# Designing a minibinder against an extensin-like protein

The target is the extensin-like C-terminal domain-containing protein from Aurantimonadaceae.

Target sequence: MQPAGNGALPPLDAPRSVGGETSSAAPAADPWTGLKAVTAAPPPQRRDAPATPKIVPQRSVVASLGEARKPAPQSPVPGRGALENQTPSGYRAMPRSEAMCRTALRKMGVSFVDIDPVSRGKSCGIAHPVKITAIAKGVAMKPAATMNCAAAARISQWVEDEVKSAARWKLWKRPTAVLNASSYRCSRIAGSRTVSEHAKGNALDVRGFAFSDGSVVAVEKKGFFSFREKGFQKAVRLSACRYFGTVLGPGYNYDHRDHLHLDAKNRRRVVCK

Starting binder: MLEGFTPRQRELAANPVFQRYFRILLRMLGLDPDNLSPEEHRKQLRFYVDVVEEEMRRDEAARQ

The predicted pose of the binder on its target:
């Protein structure tokens, strides 16, 4: 995958053949710390305003995550007791990957806040949920959606790269909102014991798109739509199959006649119907 | 594919810790790090370099 010629070192999660690096960099240790040491010459910076004006129960994705092992419940270390006593009860170490995902969302132009973990029974919940009010630069989420960060990132890239492009070339319009029909919901797939991806905050049902001229293009088969609007609907639906594990839209069955279901389930083959 | 990357960004991209997190984020996006077109890889790499630089700026400011 590195034929693009970045002389990148082998991934750290590669087999031990890569390195004399400490393969035992402990799971409890923050692997990010090593990178900071290697690249200690920091660029000149302005921190973005913490776009997470607090991960409310968490310390925001921010630099405190880079130092979380100091205040978080960590392996015993001299002085650990004092640091742990200063740690708020909601400070379970957000994994660095979740913090980096939040930084990715901010770079994508997503507006979000962290909210308390959600949980219901053994099947439903999101350990590090985000509530999203904008999903891409200039594109609101209406109403706000609750989901995990990875799903939000996939949706944001799809909106930025595909929805905006389809709107420009098929409609000559600028999208201003994704119309959210459903996001987190503790439910099972109808007629099944399988927990819905909505129950993991891993899905979004989109009922339509709003545009800067005040128009709306709904996701439905039985609408009166111009040729250009049908082209837009087709383009966004087909492109979604490159971003999501499951894409179900109008024409799949009666339950999807008026929305596009998108989920980030990892599959060997995308379900695109 | 390193076009548009500064020497510092190229050094960052060569770092093993960077590569580890890059692969994790690719998987979060549903991309297979071991089977990714060069075009998609370059796109994600440019984006991810920006993410890492921002995290480093945040970490530095927090120490002050």
């Amino acid at each position: 995958m590195q034929p693009a010629g970045n002389g990148a070192l082998p991934p750290l999660d590669a087999p031990r053949s890569v390195g004399g690096e400490t393969s035992s960099a402990a799971p409890a240790a923050d692997p990010w710390t090593g990178l900071k040491a290697v690249t200690a010459a920091p660029p000149p910076q302005r921190r973005d305003a913490p776009a997470t004006p607090k991960i409310v129960p968490q310390r925001s994705v921010v630099a405190s995550l880079g130092e979380a092992r100091k205040p978080a419940p960590q392996s015993p270390v001299p002085g650990r007791g004092a640091l742990e006593n200063q740690t708020p009860s909601g400070y379970r170490a957000m994994p660095r990957s979740e913090a980096m995902c939040r930084t990715a969302l901010r770079k994508m132009g997503v507006s979000f806040v962290d909210i308390d973990p959600v949980s219901r029974g053994k099947s439903c919940g999101i350990a590090h949920p985000v509530k999203i009010t904008a999903i891409a630069k200039g594109v609101a989420m209406k109403p706000a959606a609750t989901m995990n960060c990875a799903a939000a990132a996939r949706i944001s890239q799809w909106v930025e790269d595909e929805v905006k492009s389809a709107a420009r070339w098929k409609l000559w319009k600028r999208p201003t909102a994704v119309l959210n029909a459903s996001s987190y919901r503790c439910s099972r797939i109808a007629g099944s014991r399988t927990v819905s991806e909505h129950a993991k905050g891993n899905a979004l049902d989109v009922r339509g798109f709003a545009f800067s001229d005040g128009s709306v293009v709904a996701v439905e088969k039985k609408g009166f739509f111009s040729f250009r609007e049908k082209g837009f609907q087709k383009a966004v639906r087909l492109s979604a199959c490159r971003y999501f594990g499951t894409v179900l839209g109008p024409g799949y069955n009666y339950d999807h006649r008026d929305h596009l279901h998108l989920d980030a389930k990892n599959r060997r083959r995308v379900v695109c119907k | 594919m390193l076009e548009g990357f500064t020497p510092r960004q190229r050094e960052l991209a060569a770092n093993p810790v960077f590569q580890r997190y890059f692969r994790i984020l690719l998987r979060m996006l549903g991309l297979d790090p071991d089977n990714l077109s060069p075009e998609e890889h370059r796109k994600q790499l440019r984006f991810y370099v920006d993410v890492v630089e921002e995290e480093m700026r945040r970490d530095e400011a927090a120490r002050q």

All structures here are predicted, and the binding outcomes are computed from them rather than measured.

## Along the binder's third helix

Would the R58M+E60A mutant be expected to bind more weakly or more strongly than the starting binder?

Result: More weakly, most likely, so the starting binder remains the template, the best design so far. Binder Arg58 rests against target Arg106 despite their shared positive charge, whereas Met58 finds no lasting partner. Position 60 has none before or after. The binder shifts and its Glu54 loses target Thr103, so lost packing may outweigh any relief from repulsion.

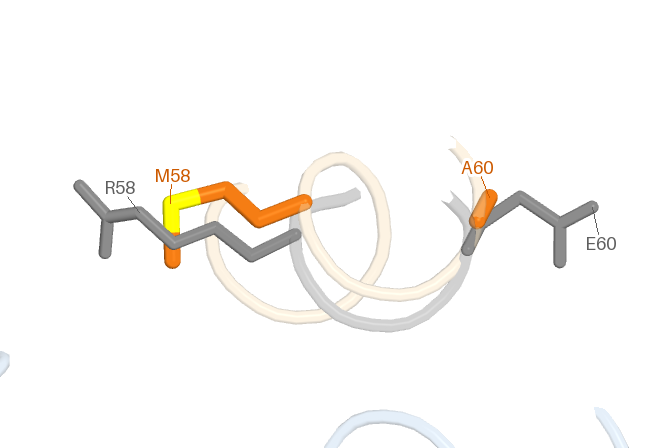
R58M+E60A, with the old binder laid onto the new pose; close-ups show old side chains in gray, new ones in orange and target residues, when near enough, in blue. Each close-up shows one of several predicted models, with close polar atoms joined by dashes; the text follows the consensus of the predictions, so the two can differ.

Is K43H+E60R predicted to improve on the template?

Result: No, it is a large step backward. Binder Lys43 forms a salt bridge with target Asp161, which a shorter, mostly neutral histidine would struggle to keep. Binder Glu60 has no stable contact, but its charge reversal may also matter. The mutant cannot be placed reliably on the target, so its contacts are unknown.

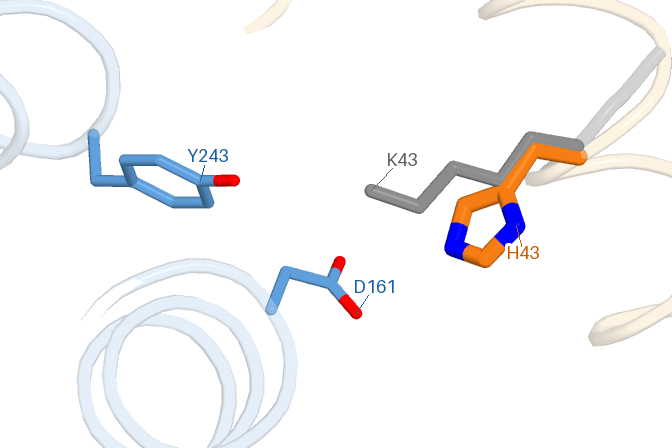
K43H laid onto the template's pose, with target Asp161 and Tyr243.

Is H41V+E54N tolerated without loss of predicted affinity?

Result: No, computed affinity drops. Binder Glu54 lies against target Thr103 and Lys107, where its negative charge suits the lysine, and the shorter, neutral Asn54 keeps neither contact. The binder adopts a different pose in which Val41, unlike His41, reaches target Trp32 and Leu35. That new hydrophobic contact apparently does not compensate.

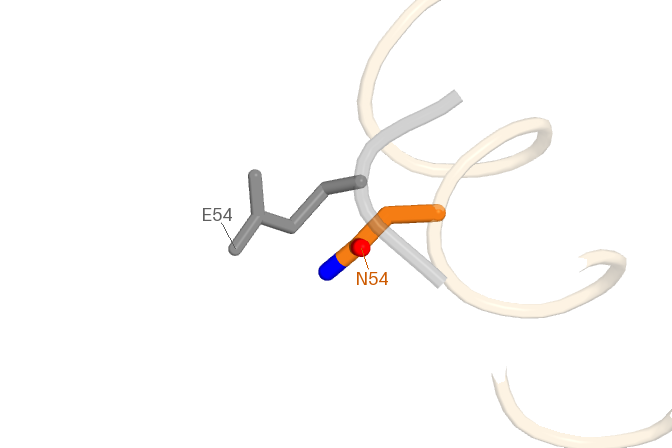
E54N, with the old binder laid onto the new pose.

## Where helices 2 and 3 face the target

Does M28F+V51W strengthen the binder's modelled hold on the target?

Result: No, predicted binding gets much weaker. In the template, Met28 on helix 2 touches target Ser97 and Ala150 and makes a backbone hydrogen bond to Arg154. Binder Val51, on helix 3, sits against target Thr103 and Ala104. No dependable pose emerges for the mutant. Rigid aromatic rings may be too bulky against these target helices, though either edit could be responsible.

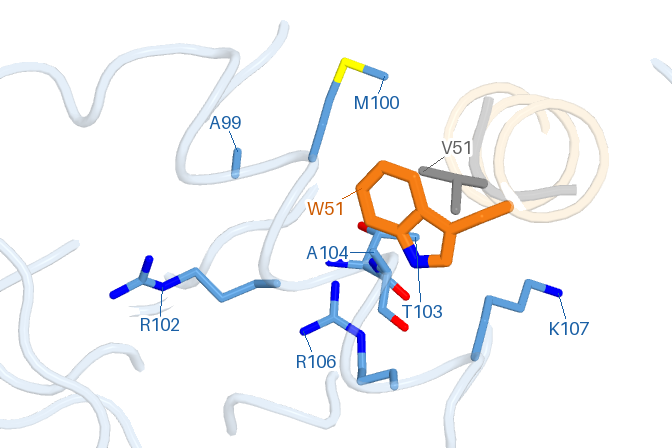
V51W laid onto the template's pose, near target Met100, Thr103, Ala104 and Lys107.

After Y21F+E55F, is the binder predicted to bind more or less avidly?

Result: Less avidly, it seems. Binder Tyr21, on helix 2, contacts target Trp32, Arg96 and Met100, but Phe21, lacking only the hydroxyl, holds none of them. On helix 3, Phe55 keeps Glu55's packing against target Met100 and Thr103 and adds Ala99, yet cannot make its salt bridge to Arg96 or its hydrogen bond to Thr103. The pose shifts, and binder Val52 leaves target Trp32. Polar groups may help position the binder on this partly hydrophobic patch.

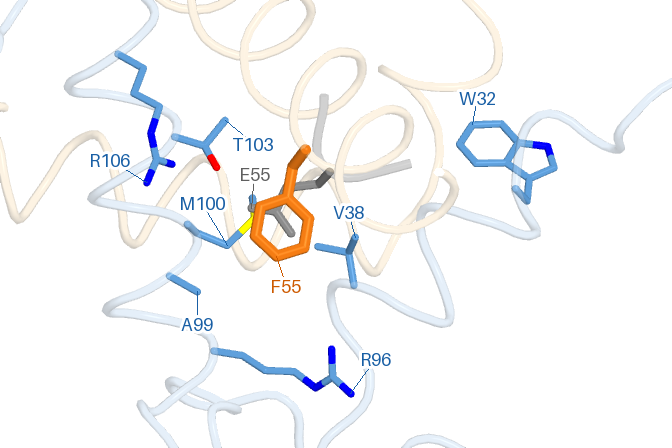
E55F among target Arg96, Ala99, Met100 and Thr103.

Would V52Y+R58W be expected to bind more weakly or more strongly than the template?

Result: More weakly, most likely. The binder settles into another pose, with its residue 52 trading target Trp32 for Met100 and its residue 58 trading target Arg106 for Arg47. Both new rings on helix 3 find partners, but their size may be hard to fit into the original arrangement.

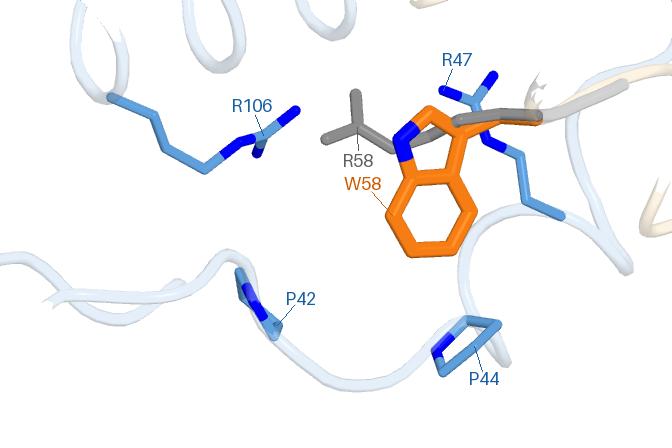
R58W with target Pro42, Pro44, Arg47 and Arg106, the old binder laid onto the new pose.

Do the predictions make Y21E+K43M an improvement on the template?

Result: No, a large step backward. Binder Glu21 puts a charge where the tyrosine ring meets target Trp32, Arg96 and Met100. Binder Met43 keeps much of lysine's length but lacks the charge that pairs with target Asp161. The mutant has no trustworthy pose, and either loss could explain the decline.

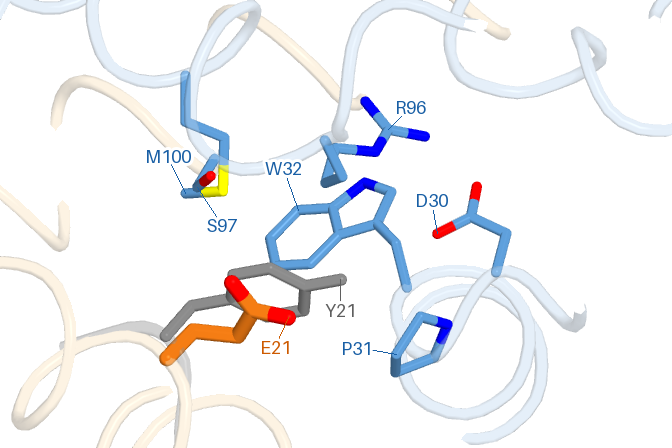
Y21E laid onto the template's pose, beside target Trp32, Arg96 and Met100.

Can the binder take Q19Y+E54Y without losing predicted affinity?

Result: No, computed affinity falls sharply. Binder Gln19, on helix 2, has no regular partner, while Glu54 lies against target Thr103 and Lys107. The mutant's placement is uncertain. As with Asn54, removing the negative charge beside that lysine may hurt, although neither mutant tests position 54 alone.

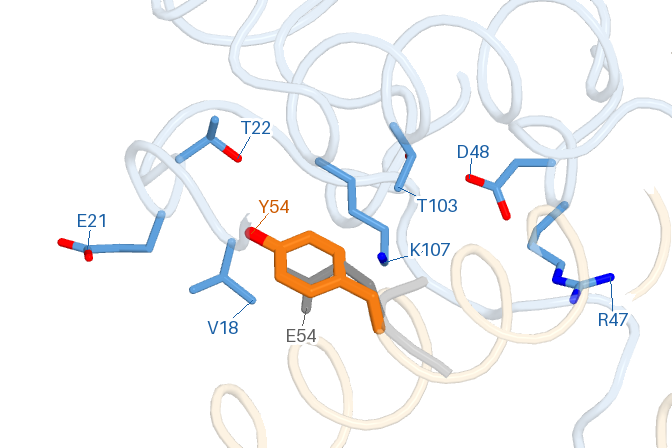
E54Y, with target residues including Thr103 and Lys107.

Does K43S+E55K tighten the binder's predicted grip?

Result: No, modelled binding becomes far weaker. Both edits remove salt-bridging side chains from helix 3. Ser43 is short and uncharged, a poor partner for target Asp161, and Lys55 would bring a positive charge toward target Arg96. This reasoning rests on the template, since the mutant yields no reliable pose.

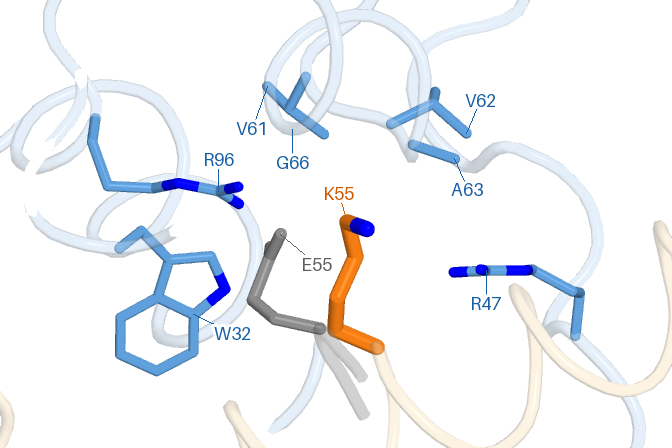
E55K laid onto the template's pose, with target residues including Trp32 and Arg96.

After V17A+R58M, does the modelled binder bind more or less avidly?

Result: Much less avidly, it seems. Binder Val17, on helix 2, touches target Trp32, and alanine offers that ring less hydrophobic surface. R58M again removes the arginine that rests on target Arg106. With the mutant's position unresolved, the two effects cannot be separated.

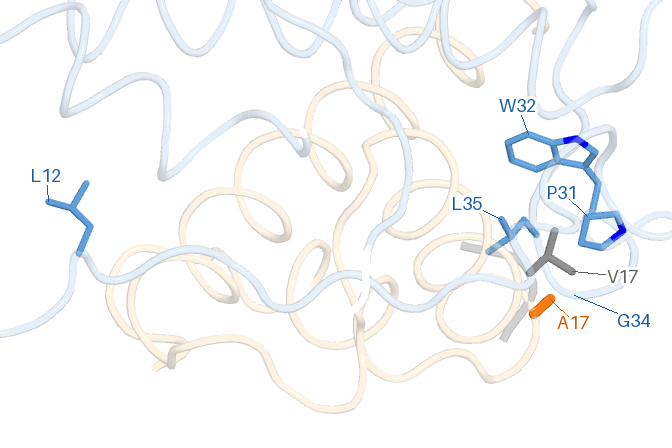
V17A near target Pro31, Trp32 and Leu35.

## The periphery of the interface

Would M1W+Q19D be predicted to bind more weakly or more strongly than the template?

Result: More weakly, most likely. Neither binder position 1, in a loop, nor position 19, on helix 2, keeps in contact with the target before or after. As the pose shifts, binder Met28 gains target Cys101 and binder Leu29 loses its packing against target Arg154. These contacts do not clearly explain the decline.

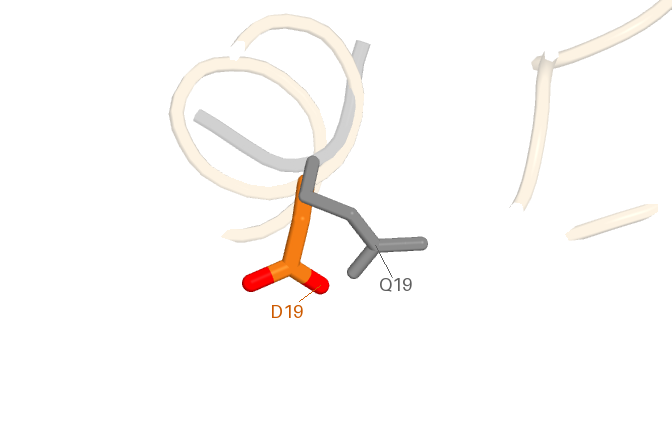
Q19D, with the old binder laid onto the new pose.

Is R8W+E60K expected to be an improvement on the template?

Result: No, a step backward. Binder Arg8, on helix 1, and Glu60, on helix 3, have no persistent target partners, and the mutant cannot be positioned with confidence. The contacts offer no explanation.

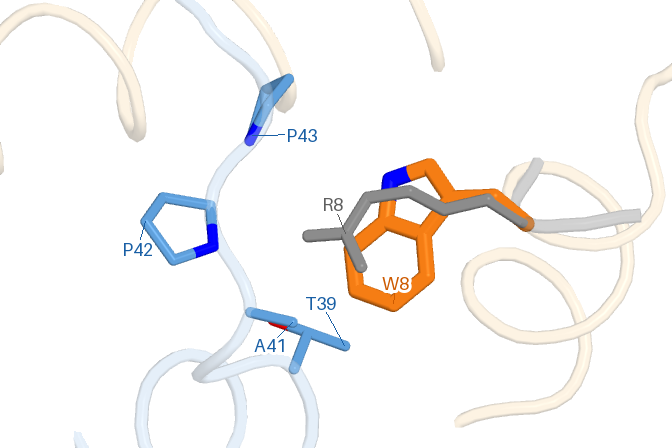
R8W laid onto the template's pose, with target Thr39, Ala41, Pro42 and Pro43.

## The later turns of helices 2 and 3

Is I24D+E55S tolerated without loss of computed affinity?

Result: No, the predicted loss is large. Binder Ile24 only grazes target Ser97, but aspartate adds a charge there and generally suits helices poorly. Binder Ser55 lacks the charge and reach with which Glu55 engages target Arg96, Met100 and Thr103. Either could contribute, and no convincing pose is available to settle it.

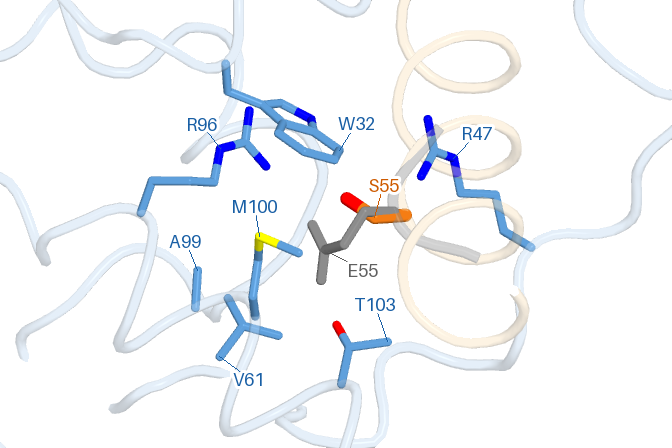
E55S laid onto the template's pose, near target Arg96, Met100 and Thr103.

Does L29P+A62R strengthen the binder's predicted hold on the target?

Result: Yes, modelled binding strengthens greatly, and this mutant becomes the template. On helix 2, Leu29 contacts target Ala153, Arg154 and Gln157, while Pro29 sits against Ala150 and Arg154. The pose shifts, and the backbone hydrogen bonds from binder residues 28 and 29 to target Arg154 disappear. That arginine instead gains packing from binder Leu31 and a salt bridge with binder Glu40.

Elsewhere, binder Glu55 picks up target Ala99, while binder Val17 and Phe47 lose target Trp32 and Lys107, respectively. On helix 3, Arg62 replaces an unengaged alanine and lies near target Arg96, a pairing that should repel. The gain may therefore come from the overall reseating, and neither edit can be credited alone.

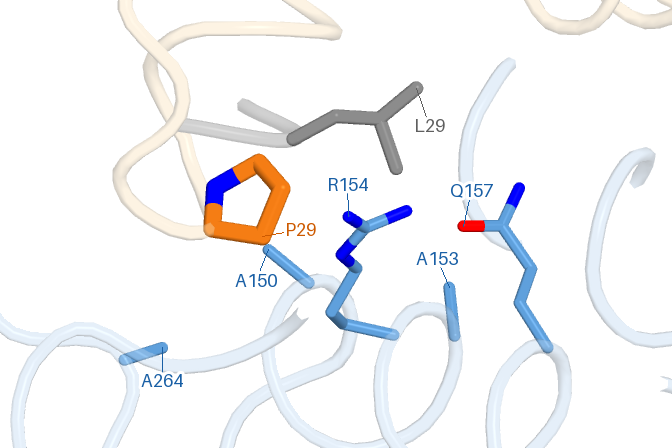
L29P with target Ala150, Ala153, Arg154 and Gln157.

After P29M+M56L, is the binder expected to bind more or less avidly than the new template?

Result: More avidly, it seems, and both edits are kept. Flexible Met29 reaches target Ala153, Arg154 and Gln157, as the original leucine does. On helix 3, Leu56 keeps Met56's contacts with target Trp32 and Thr39 and exchanges Leu35 for Lys36.

The pose shifts again. Binder Met28 recovers its backbone hydrogen bond to target Arg154, and binder Phe47 and Asp50 meet target Lys107. In exchange, binder Leu31 and Glu40 release target Arg154, and binder Gln44 loses a hydrogen bond to target Gln157. Better packing along both helices may outweigh these losses, though each edit's share is unknown.

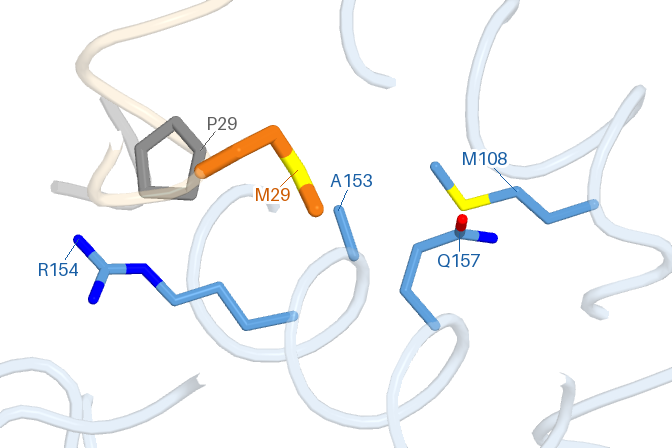
P29M with target Met108, Ala153, Arg154 and Gln157, the old binder laid onto the new pose.

## The interface as a whole

The best design overall is the starting binder with L29M+M56L+A62R. It is predicted to bind far better than the start, and its interface is modelled with confidence.

Final binder: MLEGFTPRQRELAANPVFQRYFRILLRMMGLDPDNLSPEEHRKQLRFYVDVVEEELRRDEARRQ

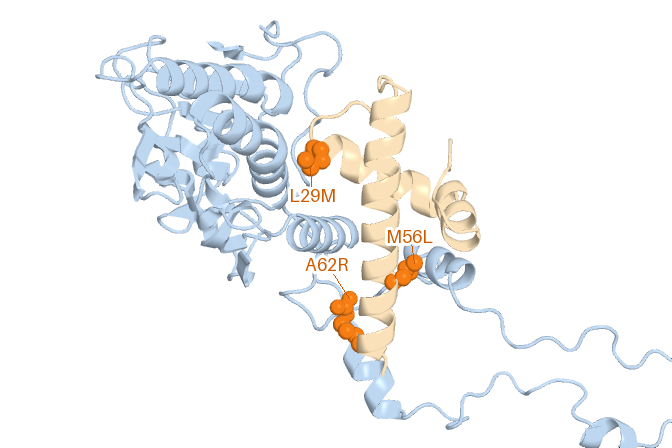
The final complex, with the target in pale blue, the binder in pale orange and side chains that differ from the start as orange spheres.

What does this target want from a binder? Every mutant carries two edits, so preferences at single positions are inferences. The predictions favor broad hydrophobic contact from helices 2 and 3. Binder Tyr21 and Val52 cover target Trp32 and Met100, with binder Leu56 also against Trp32. Compact Val51 and aromatic Phe47 of the binder lie along the target helix around Ala104 and Lys107. Flexible, nonpolar Met28 and Met29 meet the target surface from Ala150 to Gln157, although proline at binder position 29 also appears in an improved design.

Around that packing, the predictions favor keeping polar partners: binder Lys43 for target Asp161, binder Glu54 beside target Lys107, and binder Glu55 for its hydrogen bond to target Thr103. In the final model, the salt bridge to target Arg96 comes from binder Asp59, which also pairs with target Lys36.

The predictions disfavor mutants that remove the native charges at binder positions 43, 54 or 55, put large rings at 28, 51 or 52, or place acids at 21 or 24. They also caution against judging by one contact: every mutant replacing binder Arg58 fares worse despite its like-charged neighbor, and even edits at positions without target contacts can lower predicted affinity.